# Tuning a minibinder against a bacterial globin

The target is a globin from Pseudomonadota: MSETQDQMLARVLQGNSDAIAFCETLFAISQTLDDIVDGDKPLTTDDVYQAFWLALIELPINPFYRHFEHFVRPLMAGALQDWRDSVTLERDGDHHGRSLAFVLRDQLTGLVVQCAYLIGGSAWMAEVSAGIRRFFHDETFSAYNQELIKGVAR

The starting design is a 65-residue minibinder: DDELERYFERAFKASDGGAFAFFEVLERLASALSSSSNSFLAGSSREELKDIFAAAARVFVRYIQ

Folding the sequences together gives this model.
């Protein structure tokens, strides 16, 4: 009905193909991590091989990453720890822990927002930030929480 | 081949943790790639890297199953 992910990334990253590729590489790695943790899909050797290749070869040679490495690496570390915390809080948490996990599990969206900052400055980031987060985090907490309470994890 | 898989089996068993063992193996691979001396990964061709990463992936998948 509306903008696709490809269209949204092209818009918020102002057509910067290296930044788009950087974000897509991170999303692909993140998807493999989610698949590993969720355990609800078959994980093939090729899936894991590709995640290693993306993290060790494709990401370090990406020109946007190389130019902004000093800025984005700490943010990547933070997003990764937020995701790890979300797994812990989801499994061991009460209702409040699940609400924290719900927010923390998608912190790569914050990294997309920061890429928009690096490309277009603070005014551009402020213009697009909430829309980016709404685009990626479209599941409601109520739906998320009900599936966990019933023992059906996604 | 057998030596590669034994290397990753030891690395994976030293790790404490299912999905998070992925990062332990990733860290060891990254360290080996950056070393300029005595690393079997230093100076590796693209095809050799593909074989090394495939071996790591096979061991990892066996471990998490």

All structures and binding effects here are computed rather than measured, so they may be mistaken.

What does Phe22Leu/Ala57Phe do to the starting design, our first baseline?

Result: It is expected to reduce affinity greatly. The binder's Phe22, on helix 2, nestles among target Leu33, Ile36, Val48, Ala51 and Phe52, while its Ala57, on helix 3, fits against target Thr45, Val48 and Tyr49. The candidate has no reliable bound position, but it plausibly leaves a gap at one site and crowds the other.

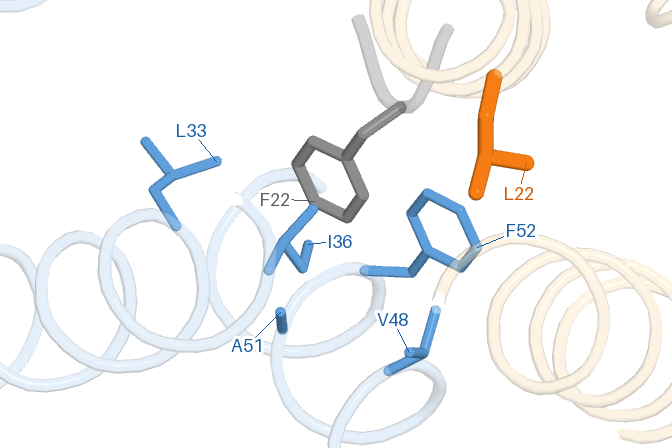
Phe22Leu overlaid on the baseline pose, with the old side chain gray, the new one orange, and target Leu33, Ile36, Val48, Ala51 and Phe52 blue. Each close-up shows one of several predicted models, with close polar atoms joined by dashes; the text follows the consensus of the predictions, so the two can differ.

How does Ala57Asn/Val61Leu fare on helix 3?

Result: This pair is expected to reduce affinity sharply. Both original residues lean on target Val48, and both replacements are larger. No convincing complex emerges. Asparagine may be awkward here because a buried amide needs both room and hydrogen-bond partners.

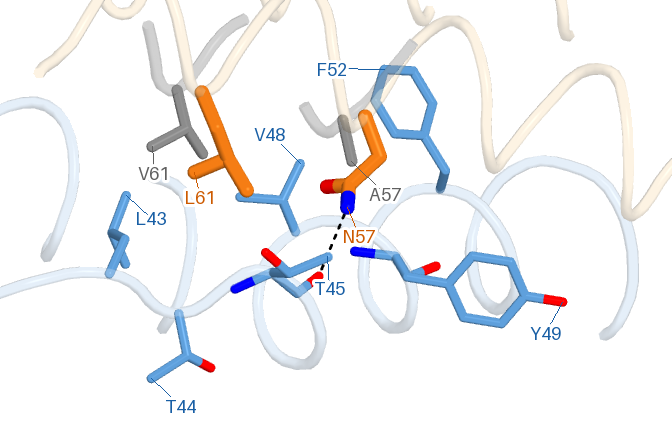
Ala57Asn/Val61Leu beside target Thr45, Val48 and Tyr49.

What happens with Leu26Lys/Ala30Trp on helix 2?

Result: A large reduction in affinity is expected. The binder's Leu26 rests on target Phe52, Ala55 and Leu56, and its Ala30 just grazes that same leucine. The candidate's placement is uncertain. Burying a charge on this oily patch is probably costly, and tryptophan may not fit where alanine does.

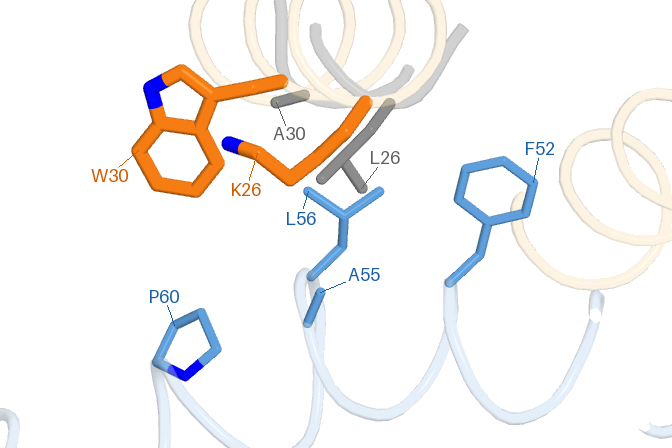
Leu26Lys/Ala30Trp with target Phe52, Ala55, Leu56 and Pro60.

What about Leu49Lys/Ile64Leu on helix 3?

Result: The substitutions are expected to reduce affinity. Binder Leu49 only brushes target Trp53 and Ile57, and binder Ile64 hardly reaches target Leu43. Such light contacts do not readily explain the loss, and the new ones cannot be assigned reliably.

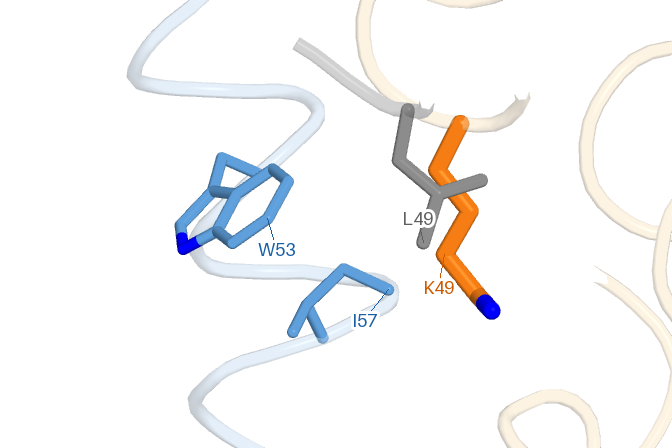
Leu49Lys near target Trp53 and Ile57.

What comes of Ala19Glu/Phe20Asp on helix 2?

Result: This candidate is expected to enhance affinity greatly, and it becomes the baseline. Before the change, binder Ala19 lies against target Ile36 and Val37, and binder Phe20 against target Trp83 and Arg84. Afterwards, Glu19 touches target Val37 and Trp83 and forms a salt bridge, a close pairing of opposite charges, with target Arg91. Asp20 pairs with target Arg84 in the same way.

Elsewhere, binder Ala30 settles onto target Leu56, and binder Phe22 loses contact with target Val48. Matching acids to the target's arginines probably drives the gain, though the share of each substitution is unknown.

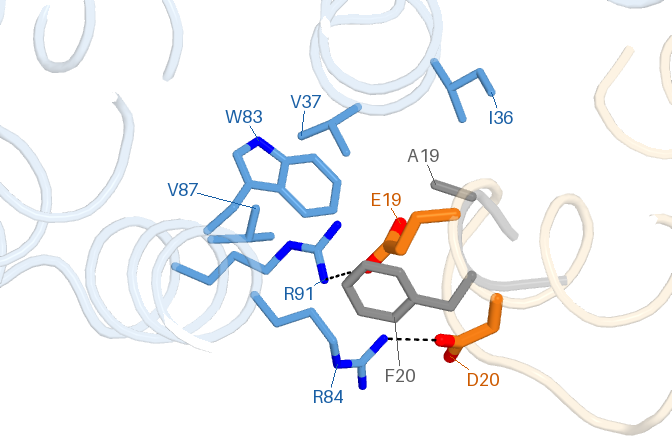
Ala19Glu/Phe20Asp with target Val37, Trp83, Arg84 and Arg91.

How does the new baseline respond to Lys50Leu/Phe53Leu?

Result: Affinity is expected to fall steeply. On helix 3, binder Phe53 spans target Tyr49, Phe52, Trp53, Leu56 and Ile57, whereas leucine reaches only Tyr49 and Trp53. Binder position 50 keeps target Trp53 but loses Tyr49, and binder Ala30 lifts off target Leu56. Leucine is hydrophobic too, but it seems unable to cover the surface that a phenyl ring does.

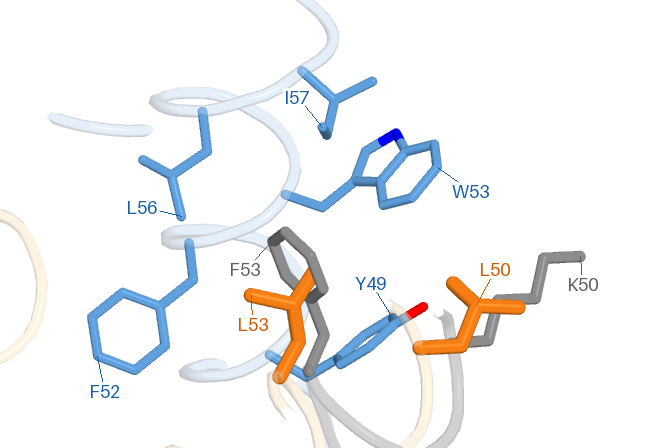
Lys50Leu/Phe53Leu with target Tyr49, Phe52, Trp53, Leu56 and Ile57.

What is the effect of Glu19Ala/Lys50Arg?

Result: It is expected to reduce affinity. Alanine at binder position 19 still touches target Trp83 but gives up Val37 and the salt bridge to Arg91. The binder's Arg50 keeps target Tyr49 and loses Trp53. This fits a useful role for the Glu19 charge pair, although either substitution could contribute.

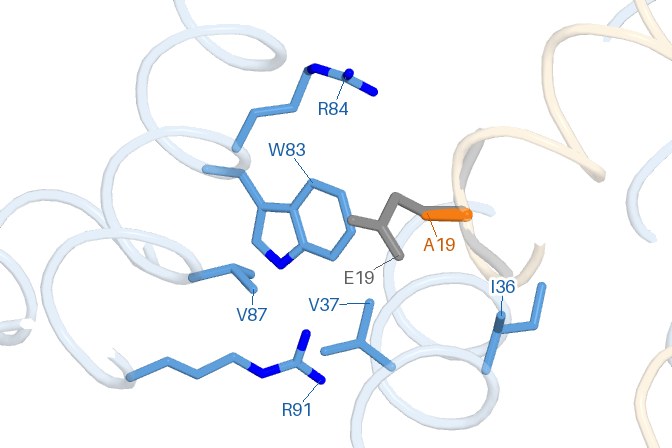
Glu19Ala near target Val37, Trp83 and Arg91.

Where does Lys50Glu/Phe53Leu/Ala54Asp, all on helix 3, lead?

Result: The trio is expected to reduce affinity greatly. Binder Glu50 only skims target Tyr49 and Trp53, while Asp54 lies against that tyrosine as alanine does. Binder Leu53 again misses target Phe52, Leu56 and Ile57, and binder Ala30 again leaves target Leu56. The repeated pattern casts suspicion on Phe53Leu without isolating it.

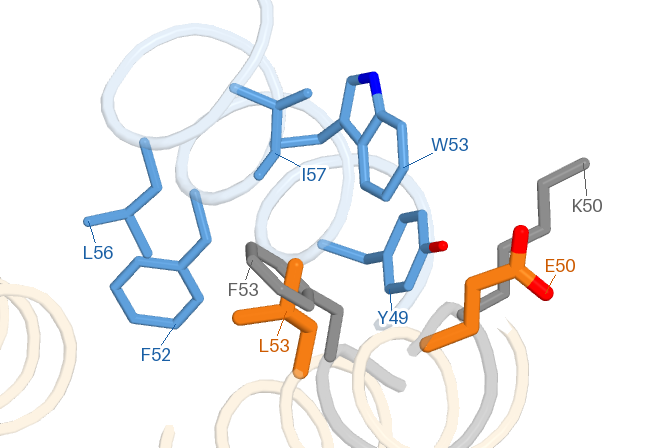
Lys50Glu/Phe53Leu beside target Tyr49, Phe52, Trp53, Leu56 and Ile57.

What does Leu29Phe/Ala57Tyr do?

Result: Much lower affinity is expected. In the baseline, Leu29 on helix 2 contacts target Phe52 and Leu56, and Ala57 sits close to target Thr45, Val48 and Tyr49. The candidate finds no dependable docking position. A tyrosine ring in place of a methyl group may hold the helices apart.

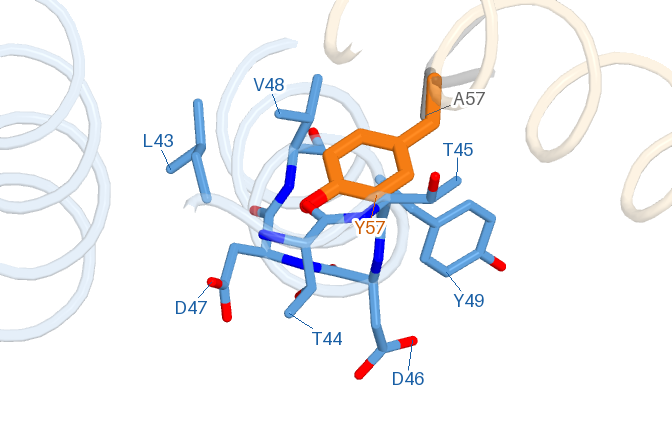
Ala57Tyr overlaid on the baseline pose, near target Thr45, Val48 and Tyr49.

How about Phe53Ile/Ala57Met?

Result: These changes are expected to reduce affinity severely. They replace the binder's broad ring against target Tyr49, Phe52 and Trp53 with a shorter, branched side chain, and put a long one beside target Thr45 and Val48. With the bound arrangement unresolved, lost packing and crowding are both possible causes.

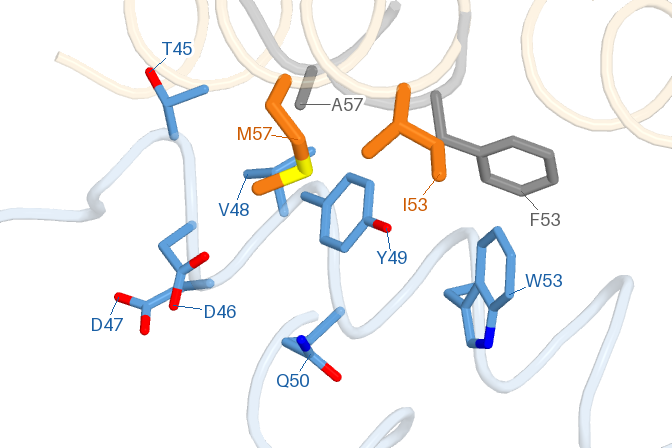
Phe53Ile/Ala57Met overlaid on the baseline pose, with target Thr45, Val48, Tyr49 and Trp53.

What follows from Asp20Glu/Phe53Tyr?

Result: Although both are conservative swaps, they are expected to reduce affinity greatly. Glutamate lengthens the binder acid that pairs with target Arg84, and tyrosine adds a hydroxyl to the ring lying against target Phe52, Leu56 and Ile57. The model is too uncertain to show why this matters, but a displaced charge or an unpartnered, buried hydroxyl could be responsible.

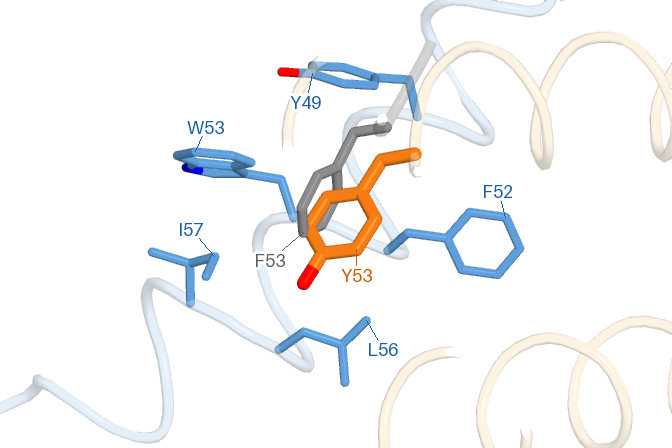
Phe53Tyr among target Tyr49, Phe52, Trp53, Leu56 and Ile57.

How does Glu19Val/Phe23Val/Ala57Phe compare with the baseline?

Result: A major loss of affinity is expected. Valine cannot form the salt bridge that binder Glu19 makes with target Arg91, and it is much smaller than binder Phe23, which meets target Leu33 and Leu80. Binder position 57 also grows again. There is no trustworthy complex to help separate these effects.

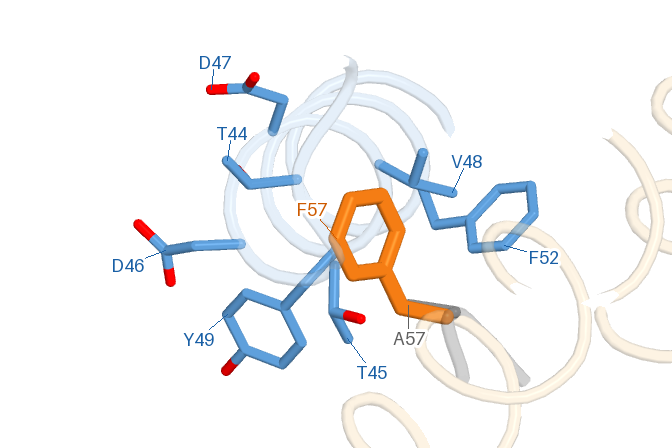
Ala57Phe overlaid on the baseline pose, with target Thr45, Val48, Tyr49 and Phe52.

What happens with Glu19Asp/Phe22Tyr/Leu49Phe?

Result: This combination is expected to reduce affinity sharply, and its binding geometry is unclear. The shorter acid may struggle to reach target Arg91, and the tyrosine hydroxyl may sit poorly among target Leu33, Ile36, Ala51 and Phe52. Binder Leu49, which rests on target Trp53 in this baseline, becomes bulkier as well.

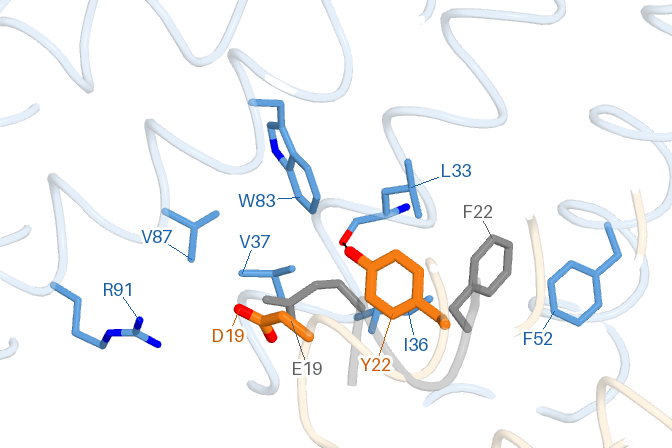
Glu19Asp/Phe22Tyr with target Leu33, Ile36, Phe52, Trp83 and Arg91.

And Asp20Glu/Val25Phe/Phe53Trp?

Result: Affinity is expected to drop far below the baseline's. Each substitution enlarges a binder residue already in contact: Asp20 with target Arg84, Val25 on helix 2 with target Phe52, and Phe53 with the patch around target Trp53. The candidate cannot be placed with confidence, perhaps because these sites have little spare room.

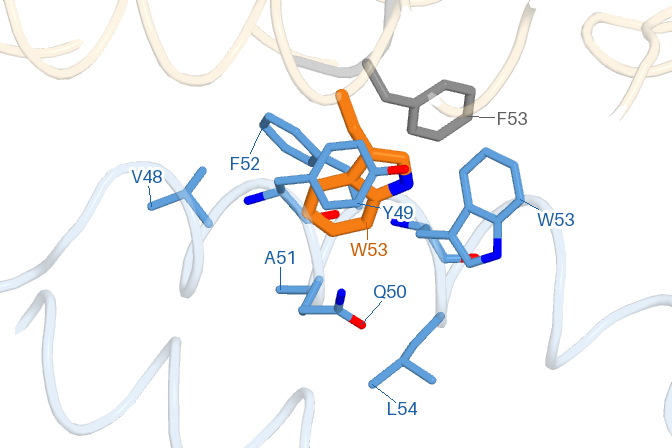
Phe53Trp overlaid on the baseline pose, near target Tyr49, Phe52 and Trp53.

What is the effect of Leu29Met/Lys50Pro?

Result: The pair is expected to reduce affinity greatly. Binder Met29 keeps leucine's contacts with target Phe52 and Leu56. Binder Pro50, however, loses target Trp53 and only brushes Tyr49, and binder Ala30 comes away from target Leu56. Proline is the likelier cause, since it cannot donate a backbone hydrogen bond and may distort helix 3.

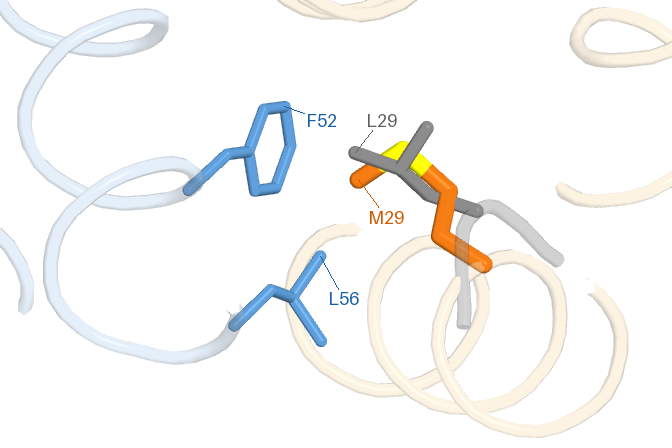
Leu29Met beside target Phe52 and Leu56.

How does Glu19Phe/Phe22Leu/Phe53Tyr fare?

Result: A steep reduction in affinity is expected. The binder loses the charge that pairs with target Arg91, trades away the ring facing target Leu33 and Ile36, and gains a hydroxyl at hydrophobic position 53. Any of these could matter, and the new contacts remain undetermined.

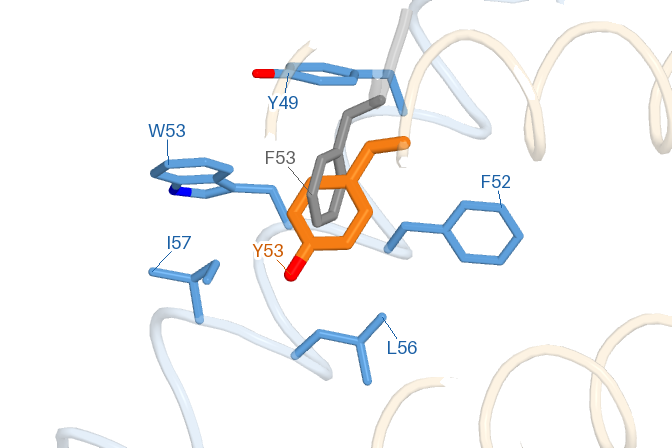
Phe53Tyr with target Tyr49, Phe52, Trp53, Leu56 and Ile57.

What comes of Gly17Thr/Leu41Phe/Leu49Thr?

Result: This candidate is expected to enhance affinity, and all three substitutions join the baseline. Binder positions 17 and 41 lie in loops and start with no stable target contact. Thr17 now grazes target Arg91, Phe41 still has no steady partner, and Thr49 rests on target Trp53 as leucine does. The contacts do not explain the gain, which might instead reflect the binder's own shape or flexibility.

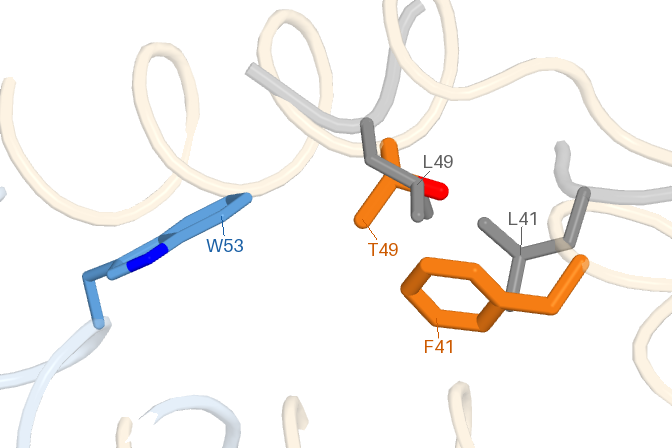
Leu41Phe/Leu49Thr shown with target Trp53.

What does Thr49Val/Lys50Glu do to this baseline?

Result: Affinity is expected to stay about the same, so the baseline is kept. Binder Val49 touches target Trp53 more lightly than threonine, while Glu50 lies against that ring as lysine does. Position 50 apparently need not be positive, which suggests that the large predicted loss with Lys50Glu/Phe53Leu/Ala54Asp owes more to its other substitutions.

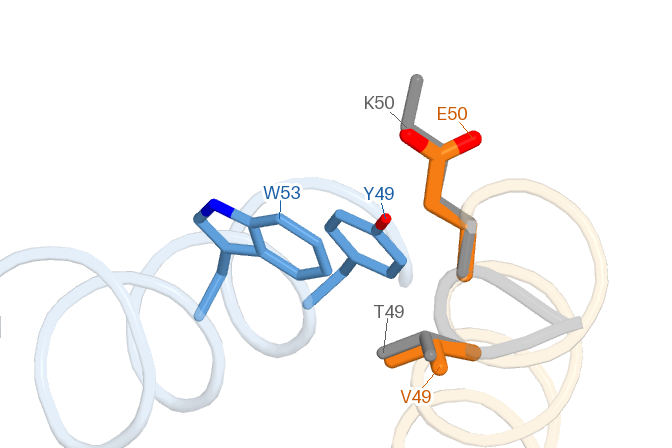
Thr49Val/Lys50Glu near target Tyr49 and Trp53.

The best design overall carries Gly17Thr/Ala19Glu/Phe20Asp/Leu41Phe/Leu49Thr. Its interface is modelled with confidence, and it is expected to bind far more strongly than the starting design.

Its sequence is: DDELERYFERAFKASDTGEDAFFEVLERLASALSSSSNSFFAGSSREETKDIFAAAARVFVRYIQ

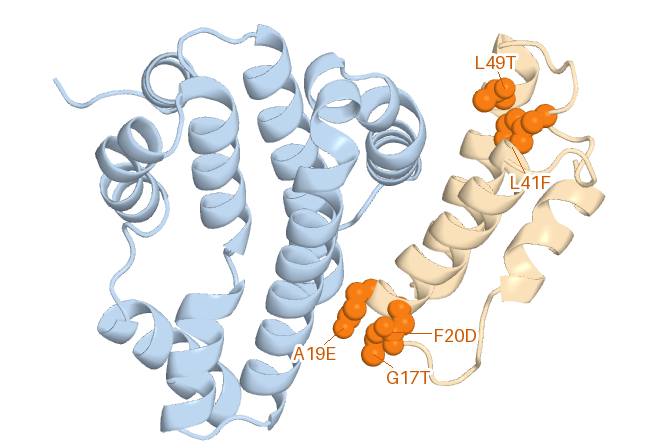
The whole final complex, with the target pale blue, the binder pale orange, and side chains that differ from the start as orange spheres.

So what does this globin want from a binder? The predictions favor a closely fitted hydrophobic face on helices 2 and 3, with acids beside it. Binder Glu19 and Asp20 pair with target Arg91 and Arg84, and together they bring the largest expected gain.

On the hydrophobic face, the predictions favor keeping phenylalanine at binder positions 22, 23 and 53. The first two gather around target Leu33, and the third covers the patch from target Tyr49 to Ile57. The binder's aliphatic Val25, Leu26, Leu29, Ala30 and Leu33 line up along target Phe52 and Leu56, while its Phe60 and Val61 meet target Val48. Binder position 57 appears to need a small residue such as alanine, since every candidate that enlarges it is expected to bind much more weakly. Binder positions 49 and 50, beside target Trp53, are more tolerant, accepting threonine or valine and lysine or glutamate respectively.

The predictions argue against removing the acids or changing their length, resizing the key phenylalanines or adding hydroxyls to them, burying a charge at binder position 26, and putting proline in helix 3. Because every candidate combines substitutions, each of these single-position preferences remains an inference.